# Reshaping an antibody interface against a MarR regulator

The starting design was an antibody Fv set against a largely helical face of a MarR-family DNA-binding transcriptional regulator.

Target sequence: MTSTARSLDATELGAYFALIEASSLLRHAVEQQLGEVAGLSYVQFQLLATLGDAPGGSRRMTDLADGVVYSRSGLTYQAQTLERRGLVTRAPAPDDERSVTVSITDEGRAVLADVLPGHVGVVDDLLLAPLTRQDVETLAEILTRARDHMRRTPPRSAARRRRRAAGPGATT

Starting design: VH: EVQLVESGGGLVQPGGSLRLSCAASGFTFKYYVMHWVRQAPGKGLEWVSAIRGGGSNTYYADSVKGRFTISRDNSKNTLYLQMNSLRAEDTAVYYCARELVPVPDFDVSVWGQGTLVTVSS VL: DIQMTQSPSSLSASVGDRVTITCQASQDINVFLNWYQQKPGKAPKLLIYDASSLQTGVPSRFSGSGSGTDFTFTISSLQPEDIATYYCQQDLYRPWTFGQGTKVEIK

Here is the predicted structure of the unmutated complex.
Amino acid sequence: MTSTARSLDATELGAYFALIEASSLLRHAVEQQLGEVAGLSYVQFQLLATLGDAPGGSRRMTDLADGVVYSRSGLTYQAQTLERRGLVTRAPAPDDERSVTVSITDEGRAVLADVLPGHVGVVDDLLLAPLTRQDVETLAEILTRARDHMRRTPPRSAARRRRRAAGPGATT
Amino acid sequence: EVQLVESGGGLVQPGGSLRLSCAASGFTFKYYVMHWVRQAPGKGLEWVSAIRGGGSNTYYADSVKGRFTISRDNSKNTLYLQMNSLRAEDTAVYYCARELVPVPDFDVSVWGQGTLVTVSS
Amino acid sequence: DIQMTQSPSSLSASVGDRVTITCQASQDINVFLNWYQQKPGKAPKLLIYDASSLQTGVPSRFSGSGSGTDFTFTISSLQPEDIATYYCQQDLYRPWTFGQGTKVEIK
């Protein structure tokens, strides 16, 4: 029966709540620093950082969408917001007219360079300061494993696929 | 506090020149696109010009192209509008405005109080 | 250039009335549509940004909706202090373009 769903034990609950709360506290603090220094949201900062690390400072919108947790329409809004500020440009991709290429501008690089030291400081003070080097290595290992598992199971596609597979006439 | 303060308005004859200034404070000026918007007496709002944070890209309304020049000095946190070959239809209150920033707990919209330019003989 | 067609050009309503102003863009501007209030002798004051986001400190009787080309601004219960001219404005494309304004008066 469906009423026999798994219960989390005290350790599992503790880990789950600690992860959720720590993530929320950290995100709030980094968003405050980004907003105060440069008027950036976290998503906008993430886009600028991703572009800054990209070869030639450019990425296709489709590649950006694959690398972040947001919908394509939400990502389009954020890229247009950054373009409005002159921190990126958007242009049709030369090899695929339906694809849009997003490129960081010199202004975008300058903003990114100016916010990074304080951003690192917030992460260091709030997350890393109480951790040993071994703790950081373990944290990176376990969270990467969990994240990669979550990425293999897309929320909306997975729900629709399960409904199709479980249809009235399923035979396998 | 976040502020924009325009200055340099006044009375000028047709064909004359005037330079407007906008002093910015309370935010990192060089990160933002800045705009000039004007309003003729009893009329609506008309966008005039914009300049990117780095100063290299400028944009103009057709009504002012070739006559007005937008510029900025990021070391002085100041936006400028050089207005040449002024016409009676350039009579307006001129506002400077910062590009809108839709981030929580940030000043989303910042406008100055305006400076009046009157072009008449 | 994006043309912004704002309706009506003026209206007169009683205190407590619901007031609706519309704005139509000549092409898709996503949600990049702002609503300003302007009182005589004052700079424009932002009320609504990105179509529906209420600016901090703006009373909740003001609201906005829409995306693409069709946008609506609403005052749910008109107050005497709401006498002003209201402008829509798109800021996705340059030049910025404004609606011609809607003068709101009390009967």
């Amino acid at each position: 029966m469906t009423s026999t769903a798994r219960s989390l034990d005290a350790t599992e609950l503790g880990a789950y709540f600690a992860l959720i709360e720590a993530s929320s506290l950290l995100r709030h603090a980094v968003e405050q620093q980004l907003g105060e220094v440069a008027g950036l949201s976290y998503v906008q900062f993430q886009l600028l950082a991703t572009l800054g690390d990209a070869p030639g400072g450019s990425r296709r919108m489709t590649d950006l969408a694959d690398g972040v947790v947001y919908s394509r329409s939400g990502l389009t809004y954020q890229a247009q917001t950054l373009e409005r500020r002159g921190l990126v440009t958007r242009a049709p991709a030369p090899d695929d007219e339906r694809s849009v290429t997003v490129s960081i501008t010199d202004e975008g690089r300058a903003v990114l360079a100016d916010v990074l030291p304080g951003h690192v400081g917030v992460v260091d003070d709030l997350l890393l300061a109480p951790l040993t080097r071994q703790d950081v290595e373990t944290l990176a290992e376990i969270l990467t494993r969990a994240r990669d598992h979550m990425r293999r199971t897309p929320p909306r596609s997975a729900a629709r696929r399960r409904r199709r597979a479980a249809g009235p006439g399923a035979t396998t | 506090e976040v502020q924009l303060v325009e200055s340099g308005g006044g009375l000028v004859q047709p064909g004359g020149s005037l330079r407007l200034s906008c002093a910015a404070s309370g935010f990192t000026f060089k990160y933002y696109v800045m705009h000039w918007v004007r309003q003729a007496p009893g009329k609506g709002l008309e966008w005039v010009s914009a300049i990117r944070g780095g100063g290299s890209n400028t944009y103009y309304a057709d009504s002012v192209k070739g006559r007005f020049t937008i510029s900025r000095d990021n070391s002085k946190n100041t936006l400028y509008l050089q207005m040449n070959s002024l016409r009676a239809e350039d009579t307006a209150v001129y506002y400077c405005a910062r590009e809108l920033v839709p981030v929580p707990d940030f000043d989303v919209s910042v406008w100055g109080q305006g400076t009046l330019v009157t072009v008449s003989s | 250039d994006i043309q912004m067609t704002q309706s009506p050009s003026s209206l007169s309503a009683s205190v407590g009335d619901r007031v609706t102003i519309t704005c139509q863009a000549s092409q898709d501007i996503n949600v990049f549509l702002n609503w300003y209030q302007q009182k005589p002798g004052k700079a424009p004051k932002l009320l609504i940004y990105d179509a529906s986001s209420l600016q901090t400190g703006v009373p909740s009787r003001f609201s906005g909706s829409g995306s693409g080309t069709d946008f609506t601004f609403t005052i749910s219960s008109l107050q005497p202090e709401d006498i002003a001219t209201y402008y829509c404005q798109q800021d996705l494309y340059r030049p910025w373009t404004f609606g011609q304004g809607t003068k709101v008066e009390i009967k």

All structures and binding outcomes here were computed, not measured. Numbering is sequential along each chain, without an antibody scheme, and binder residues are marked heavy or light.

On one side, heavy Lys30 and Tyr31 met target Asp114. In the middle, heavy Glu99 and light Asp91 formed salt bridges with target Arg84. On the other side, the light chain loops gathered around target Tyr77 and Gln80. This design served as the first running best.

## Heavy T28S/light D50G

Compared with the start, heavy T28S/light D50G produced looser predicted binding. Light Asp50 in CDR-L2 had leaned on target Tyr77 and hydrogen-bonded to it, while heavy Thr28 only grazed target Val37. The variant could not be placed reliably, so the lost aspartate is only a suspected cause. Neither mutation was kept.

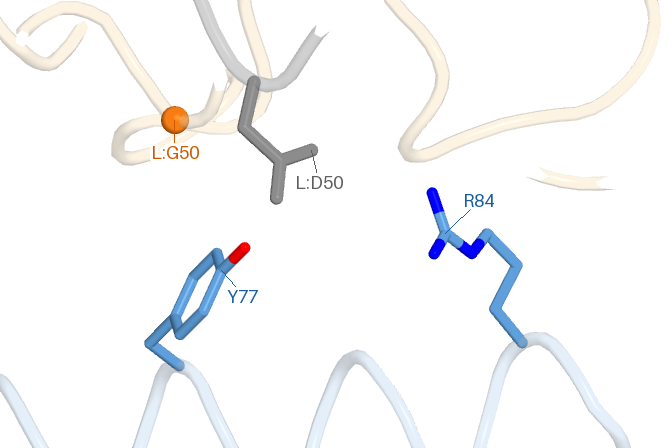
Light D50G near target Tyr77 and Arg84, with the old side chain gray, the new residue orange and the target's residues blue. In every panel, a dashed line is a polar contact in that particular model; the text counts only contacts that most of the models share.

## Heavy T28N/L100V

Heavy T28N/L100V seemed to leave predicted affinity higher. Heavy Asn28 in CDR-H1 turned a glancing contact into a hydrogen bond with the backbone of target Val37, plausibly because an amide reaches farther than threonine's hydroxyl. In CDR-H3, heavy Leu100 had only brushed target Arg84, whereas the valine bonded to it through its own backbone. Either mutation could have helped, and the pair became the running best.

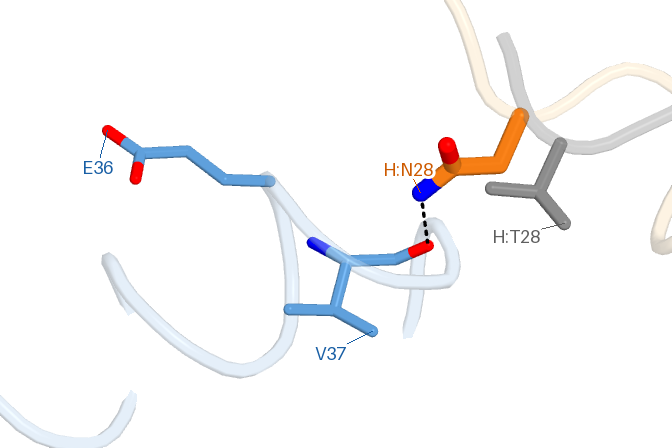
Heavy T28N beside target Glu36 and Val37.

## Heavy R52N/light D91E

Following heavy R52N/light D91E, the antibody was expected to bind about as tightly as the running best. Heavy Arg52 in CDR-H2 gave up a salt bridge to target Glu107 and a hydrogen bond to the backbone of target Gly86. However, the asparagine still rested against that glutamate, and the backbone of heavy Gly53 gained a bond to it, perhaps compensating. Light Glu91 preserved the charge pairing with target Arg84. The pair was not carried forward.

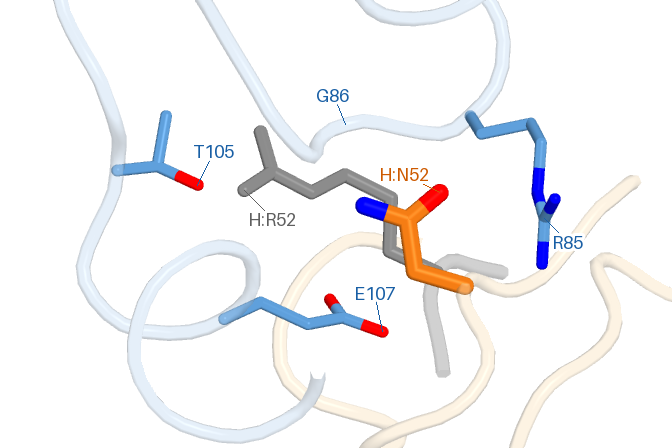
Heavy R52N among target Arg85, Gly86, Thr105 and Glu107.

## Heavy F106T/light F32T

With heavy F106T/light F32T in place, modelled binding fell. Heavy Phe106 in CDR-H3 had covered target Gln32, Gly35 and Glu36, but threonine reached only Gly35. Light Phe32 in CDR-L1 had spanned target Tyr77, Gln80, Thr81 and Arg84, and its replacement kept only Tyr77. Light Asn30 also lost its hydrogen bond to target Gln80. These losses may have added up, though neither mutation could be blamed alone. The running best stood.

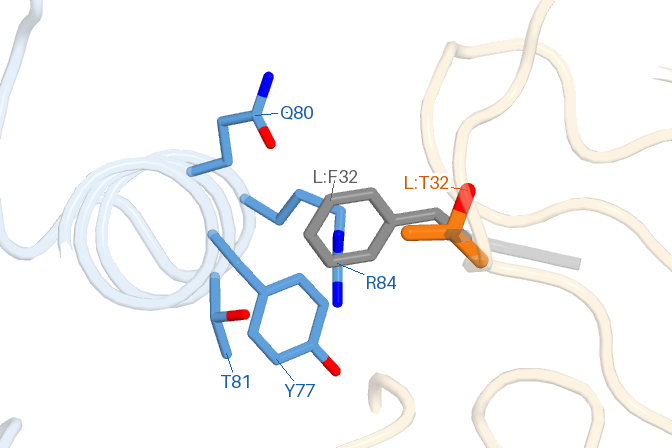
Light F32T facing target Tyr77, Gln80, Thr81 and Arg84.

## Light F32Q/R94D

Carrying light F32Q/R94D, the modelled complex appeared far less stable than the running best. The variant removed both the aromatic ring and light Arg94, a CDR-L3 residue that had hydrogen-bonded to the backbone of target Arg84. Aspartate's side chain cannot normally donate to a backbone carbonyl, but no dependable structure emerged to test that explanation. Both mutations were dropped.

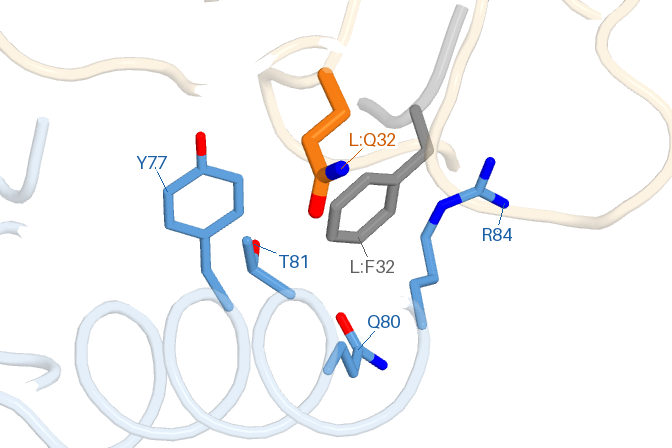
Light F32Q with target Tyr77, Gln80, Thr81 and Arg84.

## Heavy E99Q/V100D

Predicted affinity following heavy E99Q/V100D decreased sharply against the running best, which stayed in place. In that design, heavy Glu99 formed a salt bridge with target Arg85, and the backbone of heavy Val100 bonded to target Arg84. The mutations shifted the negative charge one position along CDR-H3. The new geometry was uncertain, but the result suggested that an acid's placement matters, beyond its mere presence near the arginines.

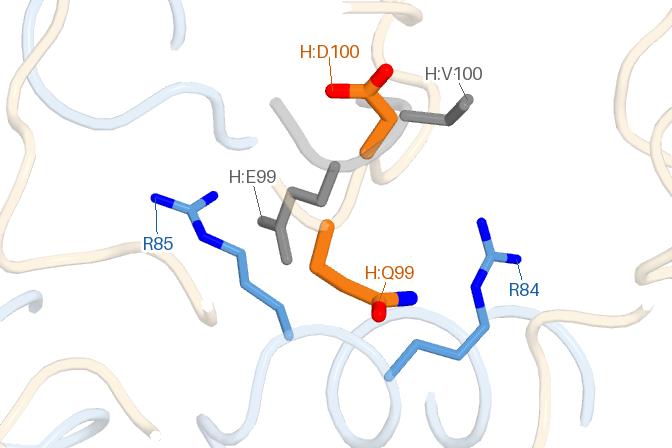
Heavy E99Q/V100D beside target Arg84 and Arg85.

## Light F32V/R94Q

Light F32V/R94Q produced much looser predicted binding than the running best and was set aside. Valine remained hydrophobic but offered less surface than the ring that had lain along the target helix. Glutamine could still donate a hydrogen bond to the backbone of target Arg84, but lacked arginine's reach and charge. Without a trustworthy pose, the cause stayed open.

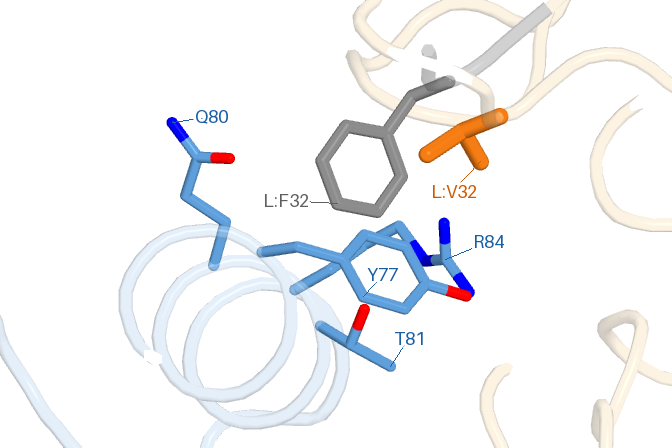
Light F32V near target Tyr77, Gln80, Thr81 and Arg84.

## Heavy Y32S/P102K

Heavy Y32S/P102K appeared to leave computed affinity lower. Heavy Tyr32 in CDR-H1 had bonded to the backbone of target Gly39 and rested on target Arg85, while serine made no lasting contact. Heavy Pro102 in CDR-H3 had sat against target Thr81, whereas lysine lay against target Arg84, putting two positive charges together. Repulsion plausibly contributed, and neither mutation was kept.

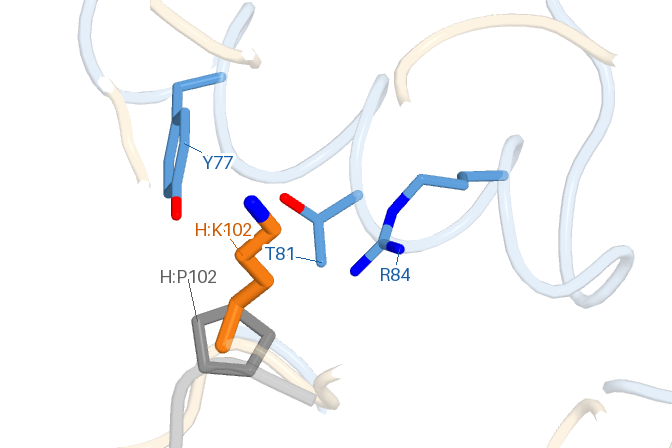
Heavy P102K with target Tyr77, Thr81 and Arg84.

## Heavy E99W/P102K

Following heavy E99W/P102K, the antibody was predicted to bind far less tightly. Tryptophan replaced the acid that had paired with target Arg85, and lysine again replaced the proline beside target Thr81. No clear binding arrangement emerged, but a more positive loop would be a poor match for two neighbouring arginines. The running best was unchanged.

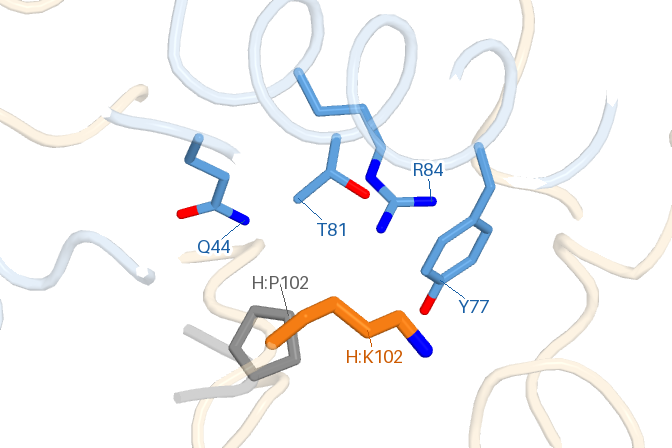
Heavy P102K among target Gln44, Tyr77, Thr81 and Arg84.

## Light F32I/L92M

With light F32I/L92M in place, predicted binding fell steeply. Light Phe32 and Leu92, the latter in CDR-L3, had both pressed against target Gln80. Their replacements were also hydrophobic, so shape may have mattered, but the model was too uncertain to show how. The pair was discarded.

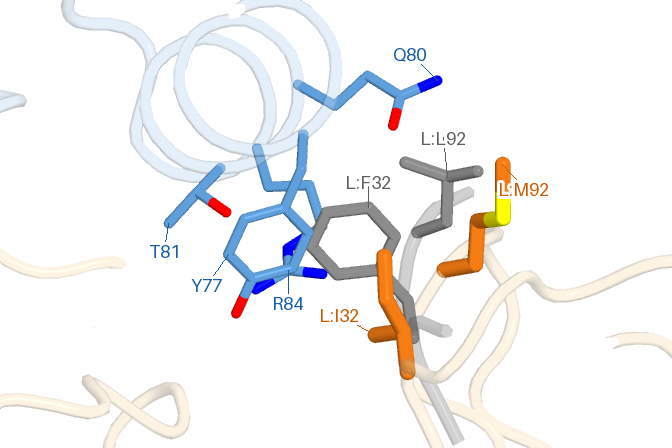
Light F32I/L92M facing target Tyr77, Gln80, Thr81 and Arg84.

## Heavy Y32D/light F32G

Carrying heavy Y32D/light F32G, the modelled complex appeared about as stable as the running best. Heavy Asp32 held none of the tyrosine's contacts, and light Gly32 merely skimmed target Tyr77. Other contacts shifted: light Asn30 settled against target Tyr77 and light Asp91 added a backbone bond to target Arg84, while heavy Arg52 lost its bond to target Gly86.

These changes did not readily explain why losing two rings cost so little, but neither ring was indispensable in this combination. The variant was not adopted.

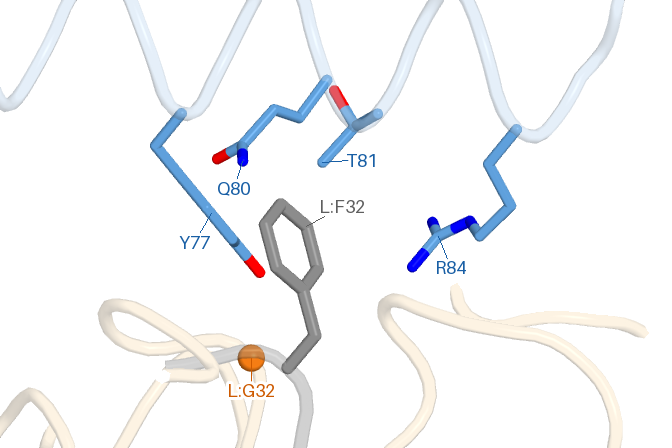
Light F32G beside target Tyr77, Gln80, Thr81 and Arg84.

## Heavy R52N/V103H

Relative to the running best, computed affinity following heavy R52N/V103H increased. Heavy Val103 in CDR-H3 had touched target Gly39 and Leu40. Histidine, with its polar ring, instead lay on target Gly35 and hydrogen-bonded to the backbone of target Glu31. Nearby, heavy Asp105 gained contact with target Gln32 as heavy Pro102 left target Thr81.

Heavy R52N again traded the salt bridge to target Glu107 for a backbone bond from heavy Gly53. Its earlier neutral showing hinted at a role for the histidine, though its partner mutation had differed. This variant became the running best.

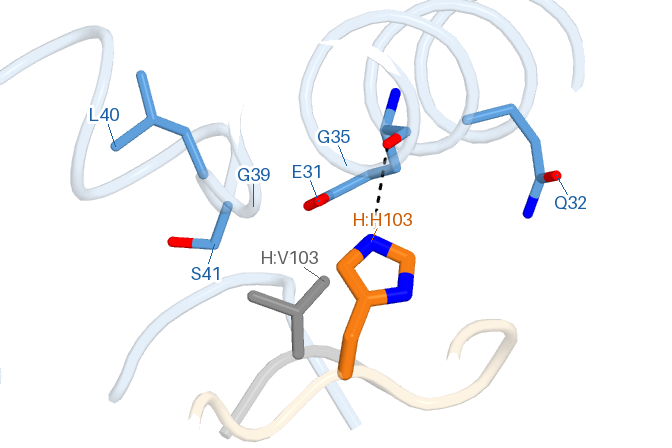
Heavy V103H near target Glu31, Gln32, Gly35, Gly39 and Leu40.

## Heavy H103V/light W96Y

Heavy H103V/light W96Y seemed to leave predicted affinity where it was. The restored valine lost the bond to target Glu31 and returned to target Leu40, and heavy Pro102 regained target Thr81. In CDR-L3, light Tyr96 just reached target Arg84, where tryptophan had made no steady contact. Either the histidine mattered little or the tyrosine offset its loss. The running best kept heavy His103 and light Trp96.

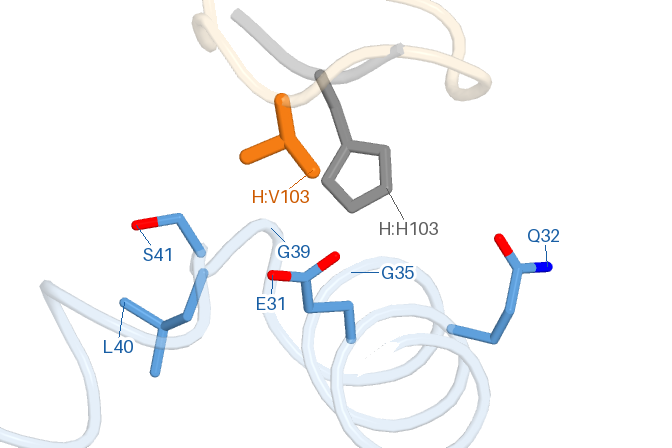
Heavy H103V with target Glu31, Gln32, Gly35, Gly39 and Leu40.

## Heavy N52T/light W96Y

Following heavy N52T/light W96Y, the antibody was expected to bind more tightly. Heavy Asn52 had only grazed target Glu107, but threonine hydrogen-bonded to it. The backbones of heavy Gly55 and Ser56 and the serine's hydroxyl joined in, replacing the bond from heavy Gly53. Light Tyr96 again only brushed target Arg84. A cluster of donors suits a carboxylate, making CDR-H2 the likelier source of the gain, although neither mutation was tested alone. Both were kept.

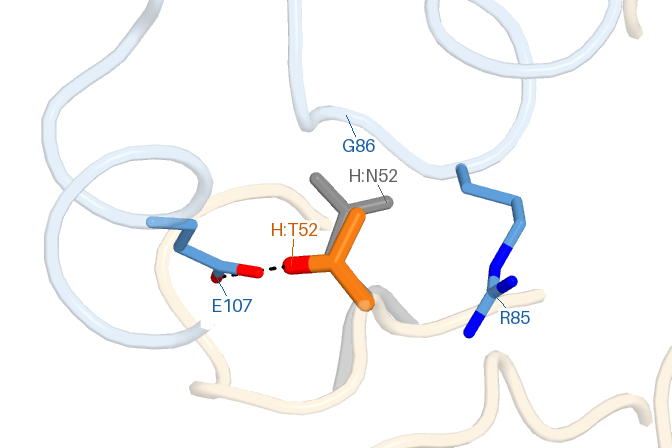
Heavy N52T beside target Arg85, Gly86 and Glu107.

## Heavy T28N/R52T/L100V/V103H with light W96Y

That last variant was the best overall, with far stronger predicted binding than the start and a confidently modelled interface.

Final design: VH: EVQLVESGGGLVQPGGSLRLSCAASGFNFKYYVMHWVRQAPGKGLEWVSAITGGGSNTYYADSVKGRFTISRDNSKNTLYLQMNSLRAEDTAVYYCAREVVPHPDFDVSVWGQGTLVTVSS VL: DIQMTQSPSSLSASVGDRVTITCQASQDINVFLNWYQQKPGKAPKLLIYDASSLQTGVPSRFSGSGSGTDFTFTISSLQPEDIATYYCQQDLYRPYTFGQGTKVEIK

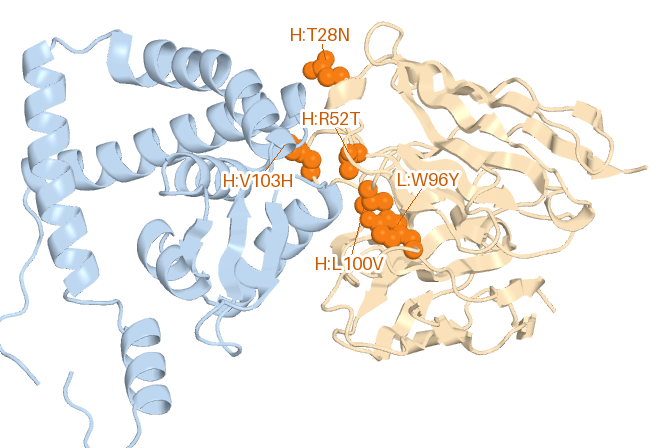
The whole final complex, with the target pale blue, the binder pale orange and side chains that differ from the start as orange spheres.

## What this target wants from a binder

The predictions favored acids facing target Arg84 and Arg85: glutamate at heavy 99 and aspartate at light 91, where glutamate also seemed tolerated. Around target Glu107, they favored small hydrogen-bond donors, with heavy Thr52 and Ser56 supported by the CDR-H2 backbone. Exposed target backbone offered further bonds to heavy Asn28 and light Arg94, while heavy Lys30 and Tyr31, never varied, held target Asp114.

The best design also placed valine at heavy 100 and rings against the helices at heavy 103, heavy 106 and light 32. The ring preference depended on context, since valine at heavy 103 and glycine at light 32 each appeared in a neutral pair.

The predictions argued against pairs that removed heavy Glu99, light Asp50 or light Arg94, put lysine at heavy 102 near the target's arginines, or shrank both interface phenylalanines at once.